Two helices against GrpE: a walk along a designed interface

The surface we want to cover is a long helical face of protein GrpE from a Parcubacteria group bacterium; GrpE proteins are best known as nucleotide exchange factors for the chaperone DnaK. One stretch runs from E75 through M77, A80, N84, M87 and I91 to V94, L98 and A101. Beside it lies a second stretch, from W113 through V117, V120 and F124 to V127 and I131. Much of this is greasy, with polar or charged points at K76, N84, E90, H97 and Q123.

The target sequence is: MKKNNMAEEKKDLNEQSGNSENNAVNVPDEAKALSDKSSGAGTAADNKSDEKTLEEKYKRALADYQNLLKQTAKEKMEFALFANELMLKEILPVYDHLKMAVEHHSGESTDEWITGVKHVVKQFKDVLEKIGVEEIKVKDKEYDHNIMEAISNEEIEDKSLDGKVAKLVKAGYKLNGKVIAAAKVVVYKVK

The binder is a minibinder of 65 residues, mostly two helices. Helix 1 lies along both stretches, with L13 and L17 on F124 and M10 reaching N84, L88, I91 and I131. Helix 2 runs from P36 near W113, past F43 at V94 and L98, to L61 at K76, F79 and A80.

The starting binder sequence is: QDPPDNLEAMERLLRKLERKLEEILPSLDDSSSPEPRRIFETFARRLRKLQEKLEEVLEELEDPQ

This is the structural model for those sequences.
């Protein structure tokens, strides 16, 4: 039987093992065993009625407990999703600074410290991509207010460039397709 | 990617960055400009703040109050 328990949660997964002997908090098999016993042996109506009532209270409590676990897991996941975006908004400026340090380095490309920083930038990029972060591509694109913010205009005579991105000032990013930081750009404007 | 796992990947990344930065800083004095040292000193401060915040987030994830 696989540990992934997709097979264990199939409706065909009958625990003849129903073994809650392991001090497990989960006792649905004991509830069934109790129910089956009481339905088969009912010699006194009061005893059988009391067993049915206790069984119903037990099953309700178990369902309430499992609903609480499900709600708690949902809330934890929702917090983690929010926290991912919040932390990425704090982390991405650091990444941008490292990239700028590499791009503006005027010394030898074999300097020990710049080689170290280039490795850090690569590790950053790999982790960001694994998380689902991608940089917004702006080169040769028309300005798009959904993914970009124009911080200034560059006047130009060539009308064919009007409204196109002239320069990327600050990288923008998406997380799983959602824009979490708009790219900051300079846009061409015909005068 | 599982959002809690992503937060842990970020934490491992930040710890690795701090270690690498400590290895790099001594070699920054051989520069024609003080700009790289200032950039990385600012980076070190931001990194420490980020690590503190991420630790708080991870603690909240284990004990959601």
């Amino acid at each position: 039987m696989k540990k992934n328990n997709m097979a264990e949660e199939k409706k065909d997964l009958n625990e003849q093992s129903g073994n809650s002997e392991n001090n497990a908090v989960n006792v649905p098999d004991e509830a069934k065993a109790l129910s089956d016993k009481s339905s088969g042996a009912g010699t006194a109506a009061d005893n059988k009625s009391d067993e049915k009532t206790l069984e119903e209270k037990y099953k309700r409590a178990l369902a309430d407990y499992q609903n609480l676990l499900k709600q708690t897991a949902k809330e934890k996941m929702e917090f983690a999703l929010f926290a991912n975006e919040l932390m990425l908004k704090e982390i991405l400026p650091v990444y941008d600074h490292l990239k700028m340090a590499v791009e503006h380095h005027s010394g030898e490309s074999t300097d020990e410290w710049i080689t170290g920083v280039k490795h850090v930038v690569k590790q950053f990029k790999d982790v960001l991509e694994k998380i689902g972060v991608e940089e917004i591509k702006v080169k040769d694109k028309e300005y798009d207010h959904n993914i970009m913010e124009a911080i200034s205009n560059e006047e130009i005579e060539d009308k064919s460039l009007d409204g196109k991105v002239a320069k990327l000032v600050k990288a923008g990013y998406k997380l799983n397709g959602k824009v979490i930081a708009a790219a900051k750009v300079v846009v061409y404007k015909v005068k | 990617q599982d959002p809690p796992d992503n937060l842990e990947a970020m934490e491992r990344l930040l710890r690795k960055l701090e270690r690498k930065l400590e290895e790099i800083l001594p070699s920054l004095d051989d520069s024609s400009s003080p700009e790289p040292r200032r950039i990385f000193e600012t980076f070190a401060r931001r990194l420490r703040k980020l690590q503190e915040k991420l630790e708080e987030v991870l603690e909240e994830l284990e004990d959601p109050q």

Nothing here has been measured: the structures are computed, and every effect I report rests on how a structure prediction model scores the interface. Each design is compared with the running best, which changes only when a design is predicted to bind better.

We begin on helix 1 with L13→S. This design is predicted to bind far worse, so the starting design remains the running best. L13 sits against F124 and V127 of the target. With S13 the model no longer places the binder with confidence, so there are no new contacts to read. A likely reason is that serine is too small and too polar to replace leucine on a greasy patch.

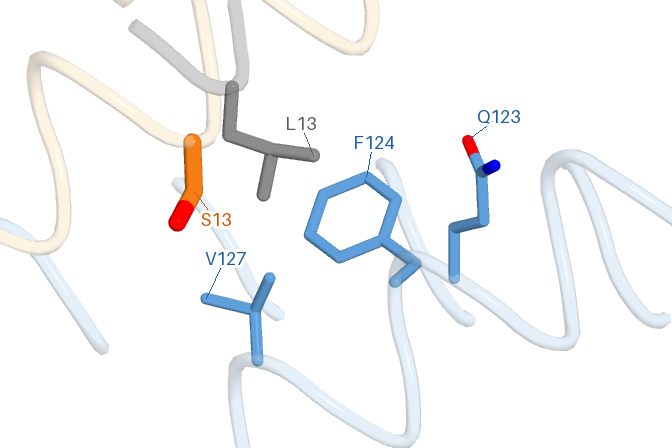
L13→S on the binder, old side chain in gray and new one in orange, with target residues Q123, F124 and V127 in blue. Only one of the repeated predictions is pictured each time, with dashes for its possible hydrogen bonds; the description keeps to bonds found in a majority of the models.

Next, on helix 2, the substitution is I39→F. Here the design is predicted to bind better, and it becomes the running best. I39 had no steady contact with the target, whereas F39 rests on H97 and A101. Elsewhere, the binder's K53 gains a salt bridge with E90, while R46 gives up its contact with V94. The larger aromatic side chain probably helps by covering surface that isoleucine left open.

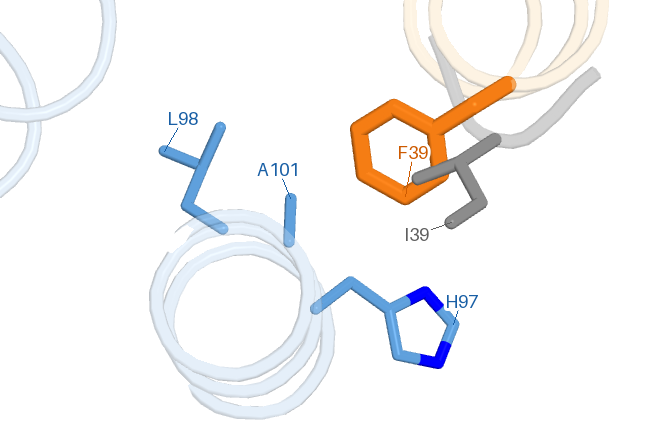
I39→F on the binder, with target residues H97, L98 and A101.

Now two substitutions together near the start of helix 1, P3→R and M10→T. The pair is predicted to bind far worse, and the running best stands. P3 lies on M77, A80 and L81, and its backbone hydrogen-bonds to N84. M10 covers N84, L88, I91 and I131. The model finds no trustworthy placement for the variant. Swapping two nonpolar side chains for a charged one and a small polar one plausibly costs greasy contact, but the design cannot say which change matters more.

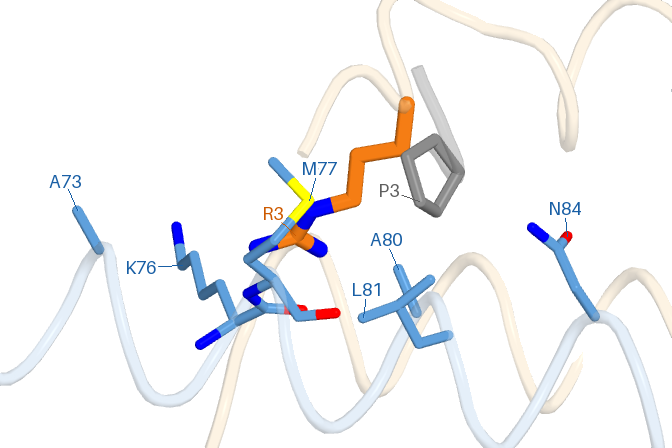
P3→R on the binder, the variant laid onto the earlier design's pose, with target residues A73, K76, M77, A80, L81 and N84.

Toward the end of helix 2, we try E60→R. The prediction is essentially level with the running best, which is kept. E60 touches F79 of the target, and so does R60. Reversing the charge changes little, perhaps because the contact with F79 relies on the carbon chain that both residues have.

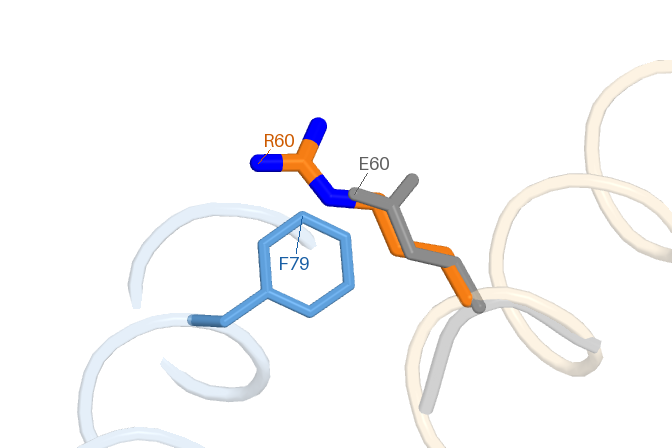
E60→R on the binder, with target residue F79.

Back on helix 1, the substitution is K20→R. Predicted binding is about the same again, and the design is not carried forward. K20 lies against V120, and R20 does likewise. F39 also picks up L98, and K53 adds packing against E90. Since lysine and arginine are both long and positively charged, a small effect is unsurprising.

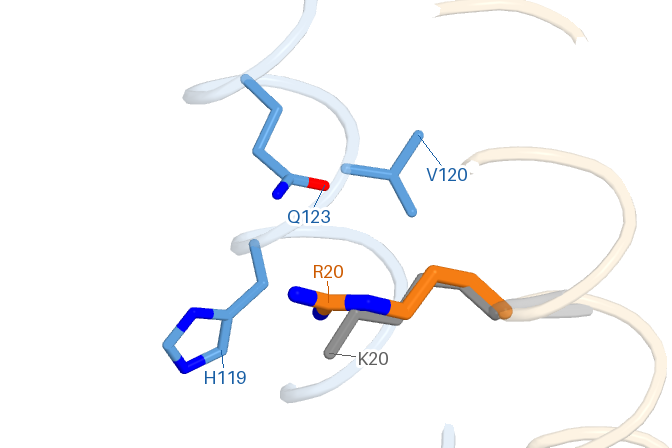
K20→R on the binder, with target residues H119, V120 and Q123.

In the middle of helix 2 comes F43→V. This one, too, is predicted to bind about as well as the running best, which stays put. F43 covers V94 and L98; the smaller V43 keeps only L98. Other binder residues adjust, with R46 now touching V94 and L14 touching I91. Those new contacts may offset what the smaller side chain gives up.

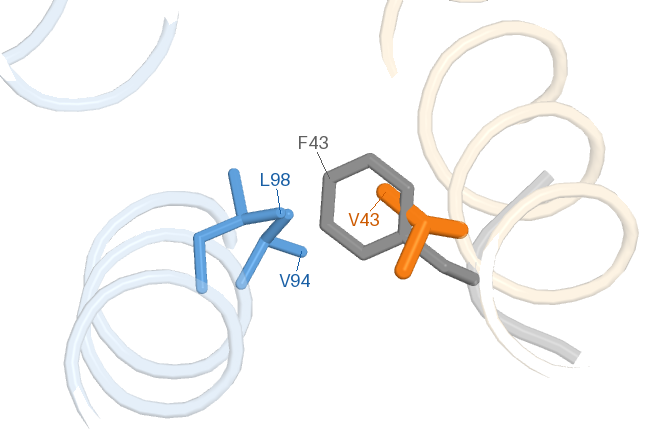
F43→V on the binder, with target residues V94 and L98.

At the far end of helix 2, P64→M is predicted to bind better than the running best and takes its place. P64 had no steady contact with the target. M64 lies across E75, K76 and F79, extending the interface at this end. Methionine's long, flexible, nonpolar side chain is a reasonable explanation for the gain.

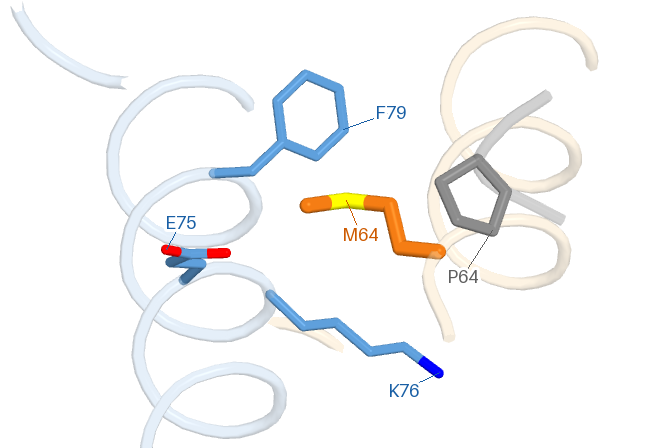
P64→M on the binder, with target residues E75, K76 and F79.

The next design joins one substitution on each helix, N6→D and K53→V. It is predicted to bind worse, and we return to the running best. D6 keeps N6's contact with I131 and adds a hydrogen bond to N84, though the backbone hydrogen bond from P3 to N84 is lost. V53 still touches M87 but no longer reaches E90, where K53 made a salt bridge. Losing that pairing of opposite charges is a plausible cause, but the two changes were not tested apart.

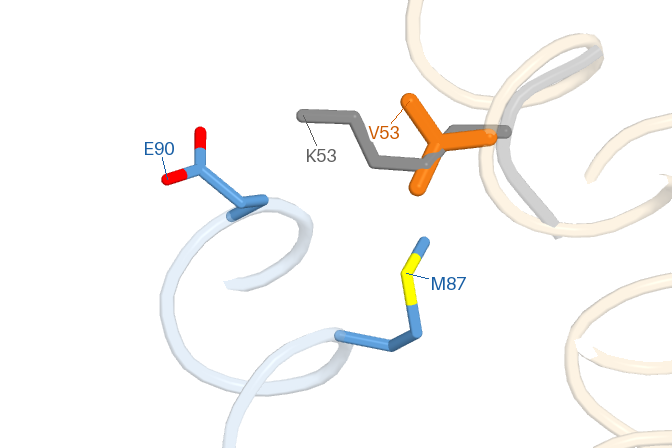
K53→V on the binder, with target residues M87 and E90.

One position along helix 2, we have L54→F. The design is predicted to bind worse and is set aside. L54 rests on M87, and F54 does too, so the direct contact survives. Across the interface, L7 loses A80 while L13 gains Q123. The bulkier ring may disturb the fit between the helices and the target, but the contacts alone do not settle it.

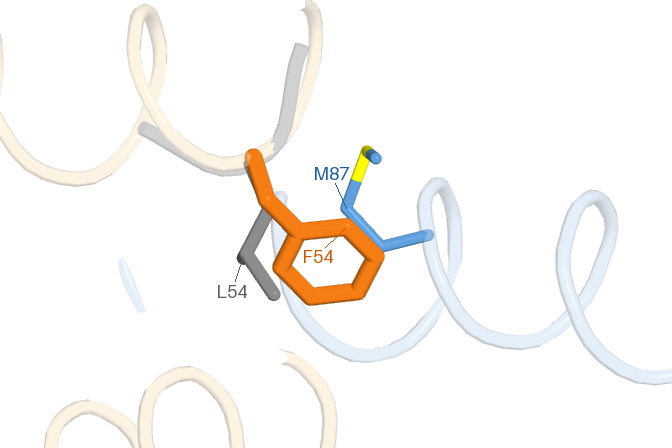
L54→F on the binder, with target residue M87.

Two more substitutions arrive as a pair, L7→Y and M64→W. Predicted binding is far worse, and the running best is unchanged. L7 sits on A80, A83 and N84, while M64 covers E75, K76 and F79. With both changed, the model gives no reliable placement. Both new side chains are larger, and either could be hard to fit; the pair does not tell us which is at fault.

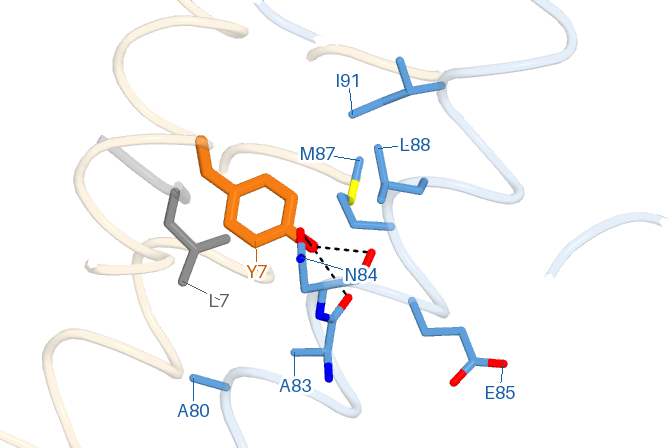
L7→Y on the binder, with target residues A80, A83, N84, E85, M87, L88 and I91.

Another pair follows, K20→D on helix 1 and F40→L on helix 2. Together they are predicted to bind better, and this design becomes the running best. Yet the direct contacts thin out. K20 rested on V120, while D20 only grazes H119, V120 and Q123. F40 lay against W113 and V117, and L40 touches them lightly. Nearby, F39 trades H97 for L98. These contacts do not explain the gain, and it cannot be assigned to either substitution.

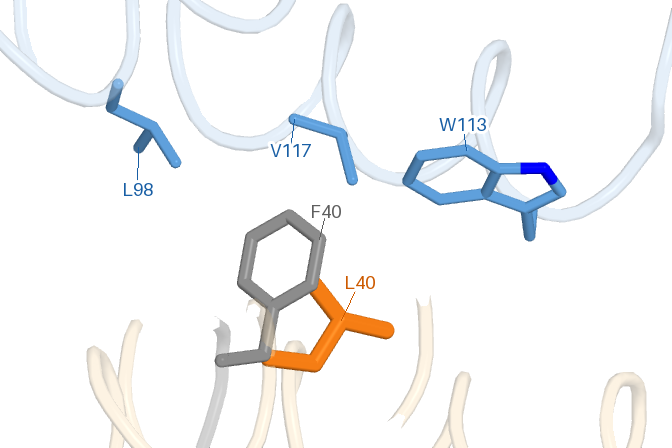
F40→L on the binder, with target residues L98, W113 and V117.

Then come P4→I and P36→V, at the starts of helix 1 and helix 2. The design is predicted to bind about the same, so the running best is retained. P4 packs against M77 and A80, whereas I4 makes only light contact with K76 and A80. V36 stays on W113 just as P36 did. N6 gains a hydrogen bond to N84, and the backbone of L61 gains one to K76. Such gains may balance the weaker contact at I4.

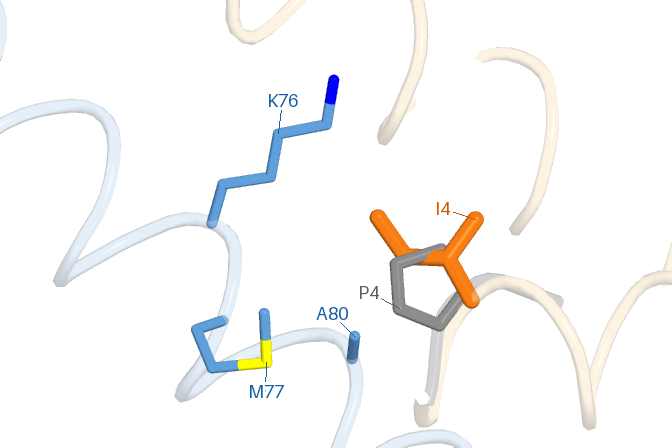
P4→I on the binder, with target residues K76, M77 and A80.

The next pair is D2→N and L17→A. It is predicted to bind better, and it is carried forward as the running best. D2 only brushed M77, and N2 has no steady contact. L17 covered V120 and F124, while A17 keeps F124 alone. In exchange, N6 hydrogen-bonds to N84, L13 reaches Q123, and F39 reaches W113. Perhaps the smaller alanine lets its neighbours settle closer, though the pair leaves the credit undivided.

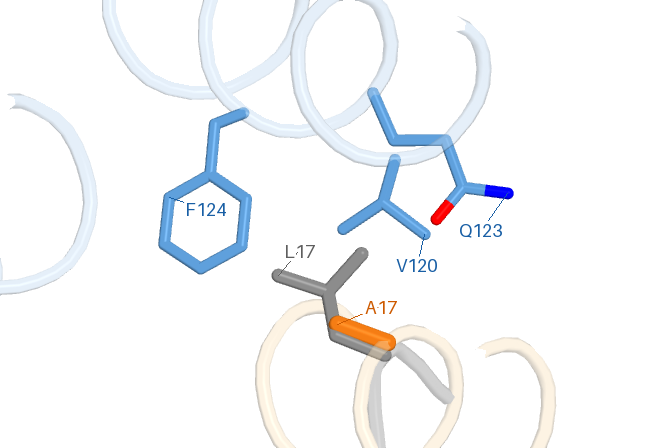
L17→A on the binder, with target residues V120, Q123 and F124.

Still on helix 1, we turn to L14→R. The design is predicted to bind far worse and is dropped. L14 lies on I91; R14 has no steady contact, and the whole binder shifts in the model. N6 loses its hydrogen bond to N84, L21 loses V120, and F39 loses L98. A long charged side chain is probably a poor match for a greasy neighbour such as I91.

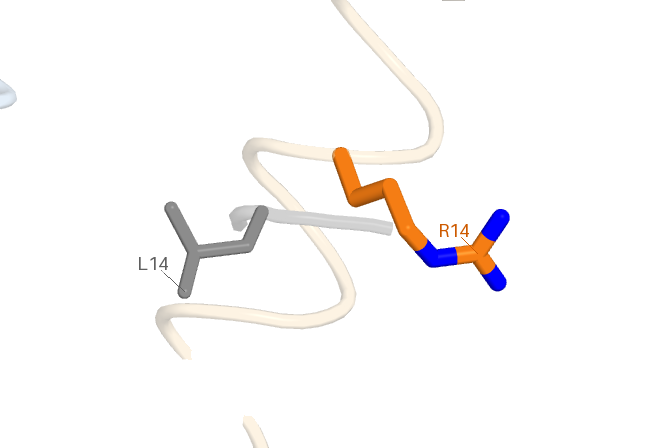
L14→R on the binder, the old binder laid onto the new pose, with no target residue close enough to be drawn.

We return to position 43 with F43→L. Predicted binding is about the same, and the running best holds. F43 now covers V94, H97 and L98, and L43 keeps the last two. L47 takes up V94, I24 adds V117, and F39 swaps L98 and W113 for H97. As with valine here, a smaller nonpolar side chain appears to be tolerated while its neighbours rearrange.

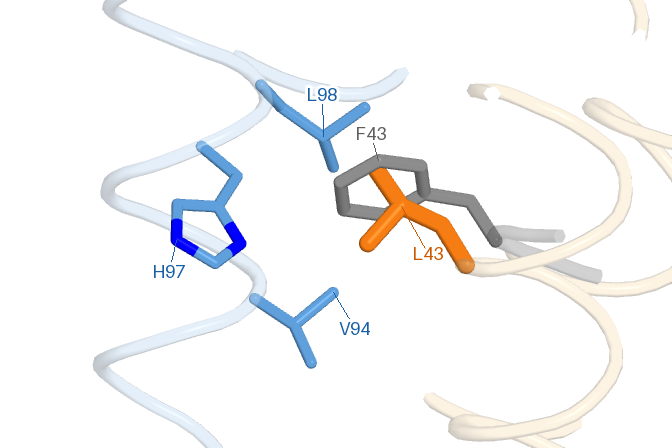
F43→L on the binder, with target residues V94, H97 and L98.

At the very first residue, the substitution is Q1→M. It is predicted to make almost no difference, and we keep the running best. Q1 only skims K130 and I131, while M1 packs against both. The added nonpolar contact brings no clear predicted benefit, and the contacts do not say why.

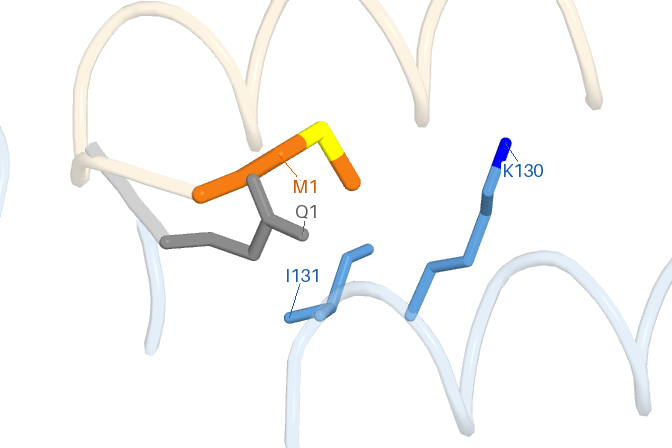
Q1→M on the binder, with target residues K130 and I131.

The next pair, M10→E and A17→K, puts two charged residues on helix 1. The design is predicted to bind far worse, and the running best stays as it is. M10 covers N84, L88, I91 and I131, and A17 rests on F124. The model cannot place the variant with confidence. Charge set against these mostly nonpolar neighbours is a likely problem, but the two changes were made together.

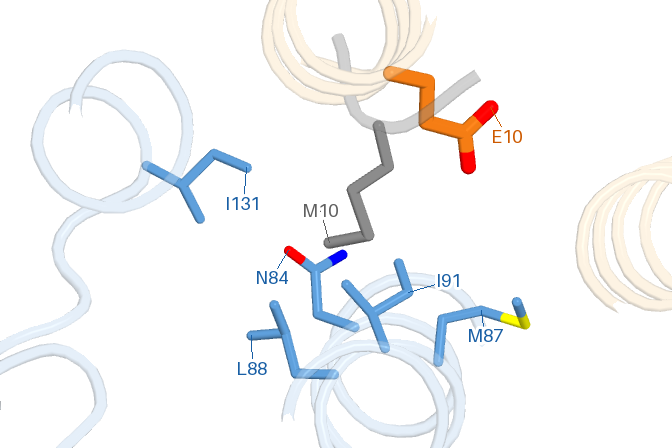
M10→E on the binder, the variant laid onto the earlier design's pose, with target residues N84, M87, L88, I91 and I131.

That completes the series. The overall best design carries D2→N, L17→A, K20→D, I39→F, F40→L and P64→M. It is predicted to bind far better than the starting design, with a confidently modelled interface.

The final binder sequence is: QNPPDNLEAMERLLRKAERDLEEILPSLDDSSSPEPRRFLETFARRLRKLQEKLEEVLEELEDMQ

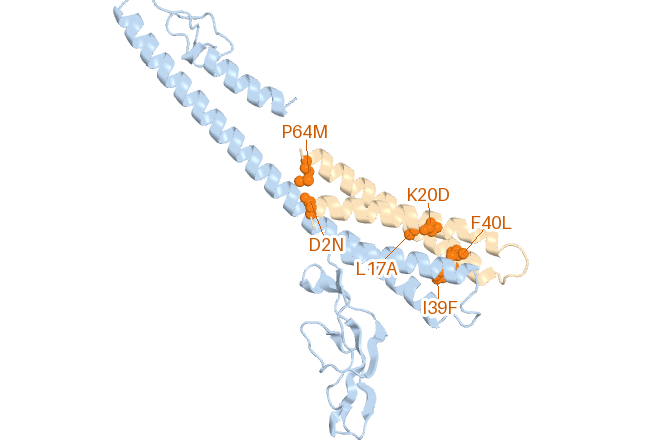
The whole final complex, target in pale blue and binder in pale orange, with the side chains that differ from the start shown as orange spheres.

So what does this target want from a binder? The predictions favor a nonpolar core on helix 1. L13 on F124 and V127, and L14 beside I91, should stay greasy: a small polar residue at the first and a charged one at the second were each predicted to be severely harmful on their own. M10, and probably P3 and L7, seem to belong to the same core, but their substitutions were tested only in pairs, so that advice is less certain.

On helix 2, the predictions favor a phenylalanine at 39, which in the final model covers L98, A101, W113 and V117, and a methionine at 64 over E75, K76 and F79. Position 54 is better left as leucine than enlarged to phenylalanine. Keeping K53 opposite E90 is sensible, since the design that lost this salt bridge was predicted to be worse, though N6 changed with it. Position 43 needs a nonpolar side chain but accepts several sizes, and position 60 tolerates either charge.

Alanine at 17 and aspartate at 20 both belong to the best design, where D20 hydrogen-bonds to Q123. Each arrived with a partner, so neither is proven helpful alone. Above all, avoid putting charge into the greasy center, and do not assume that more contact always means stronger predicted binding: M1 gained contact without clear benefit, while two of the improved designs lightened theirs at the substituted positions.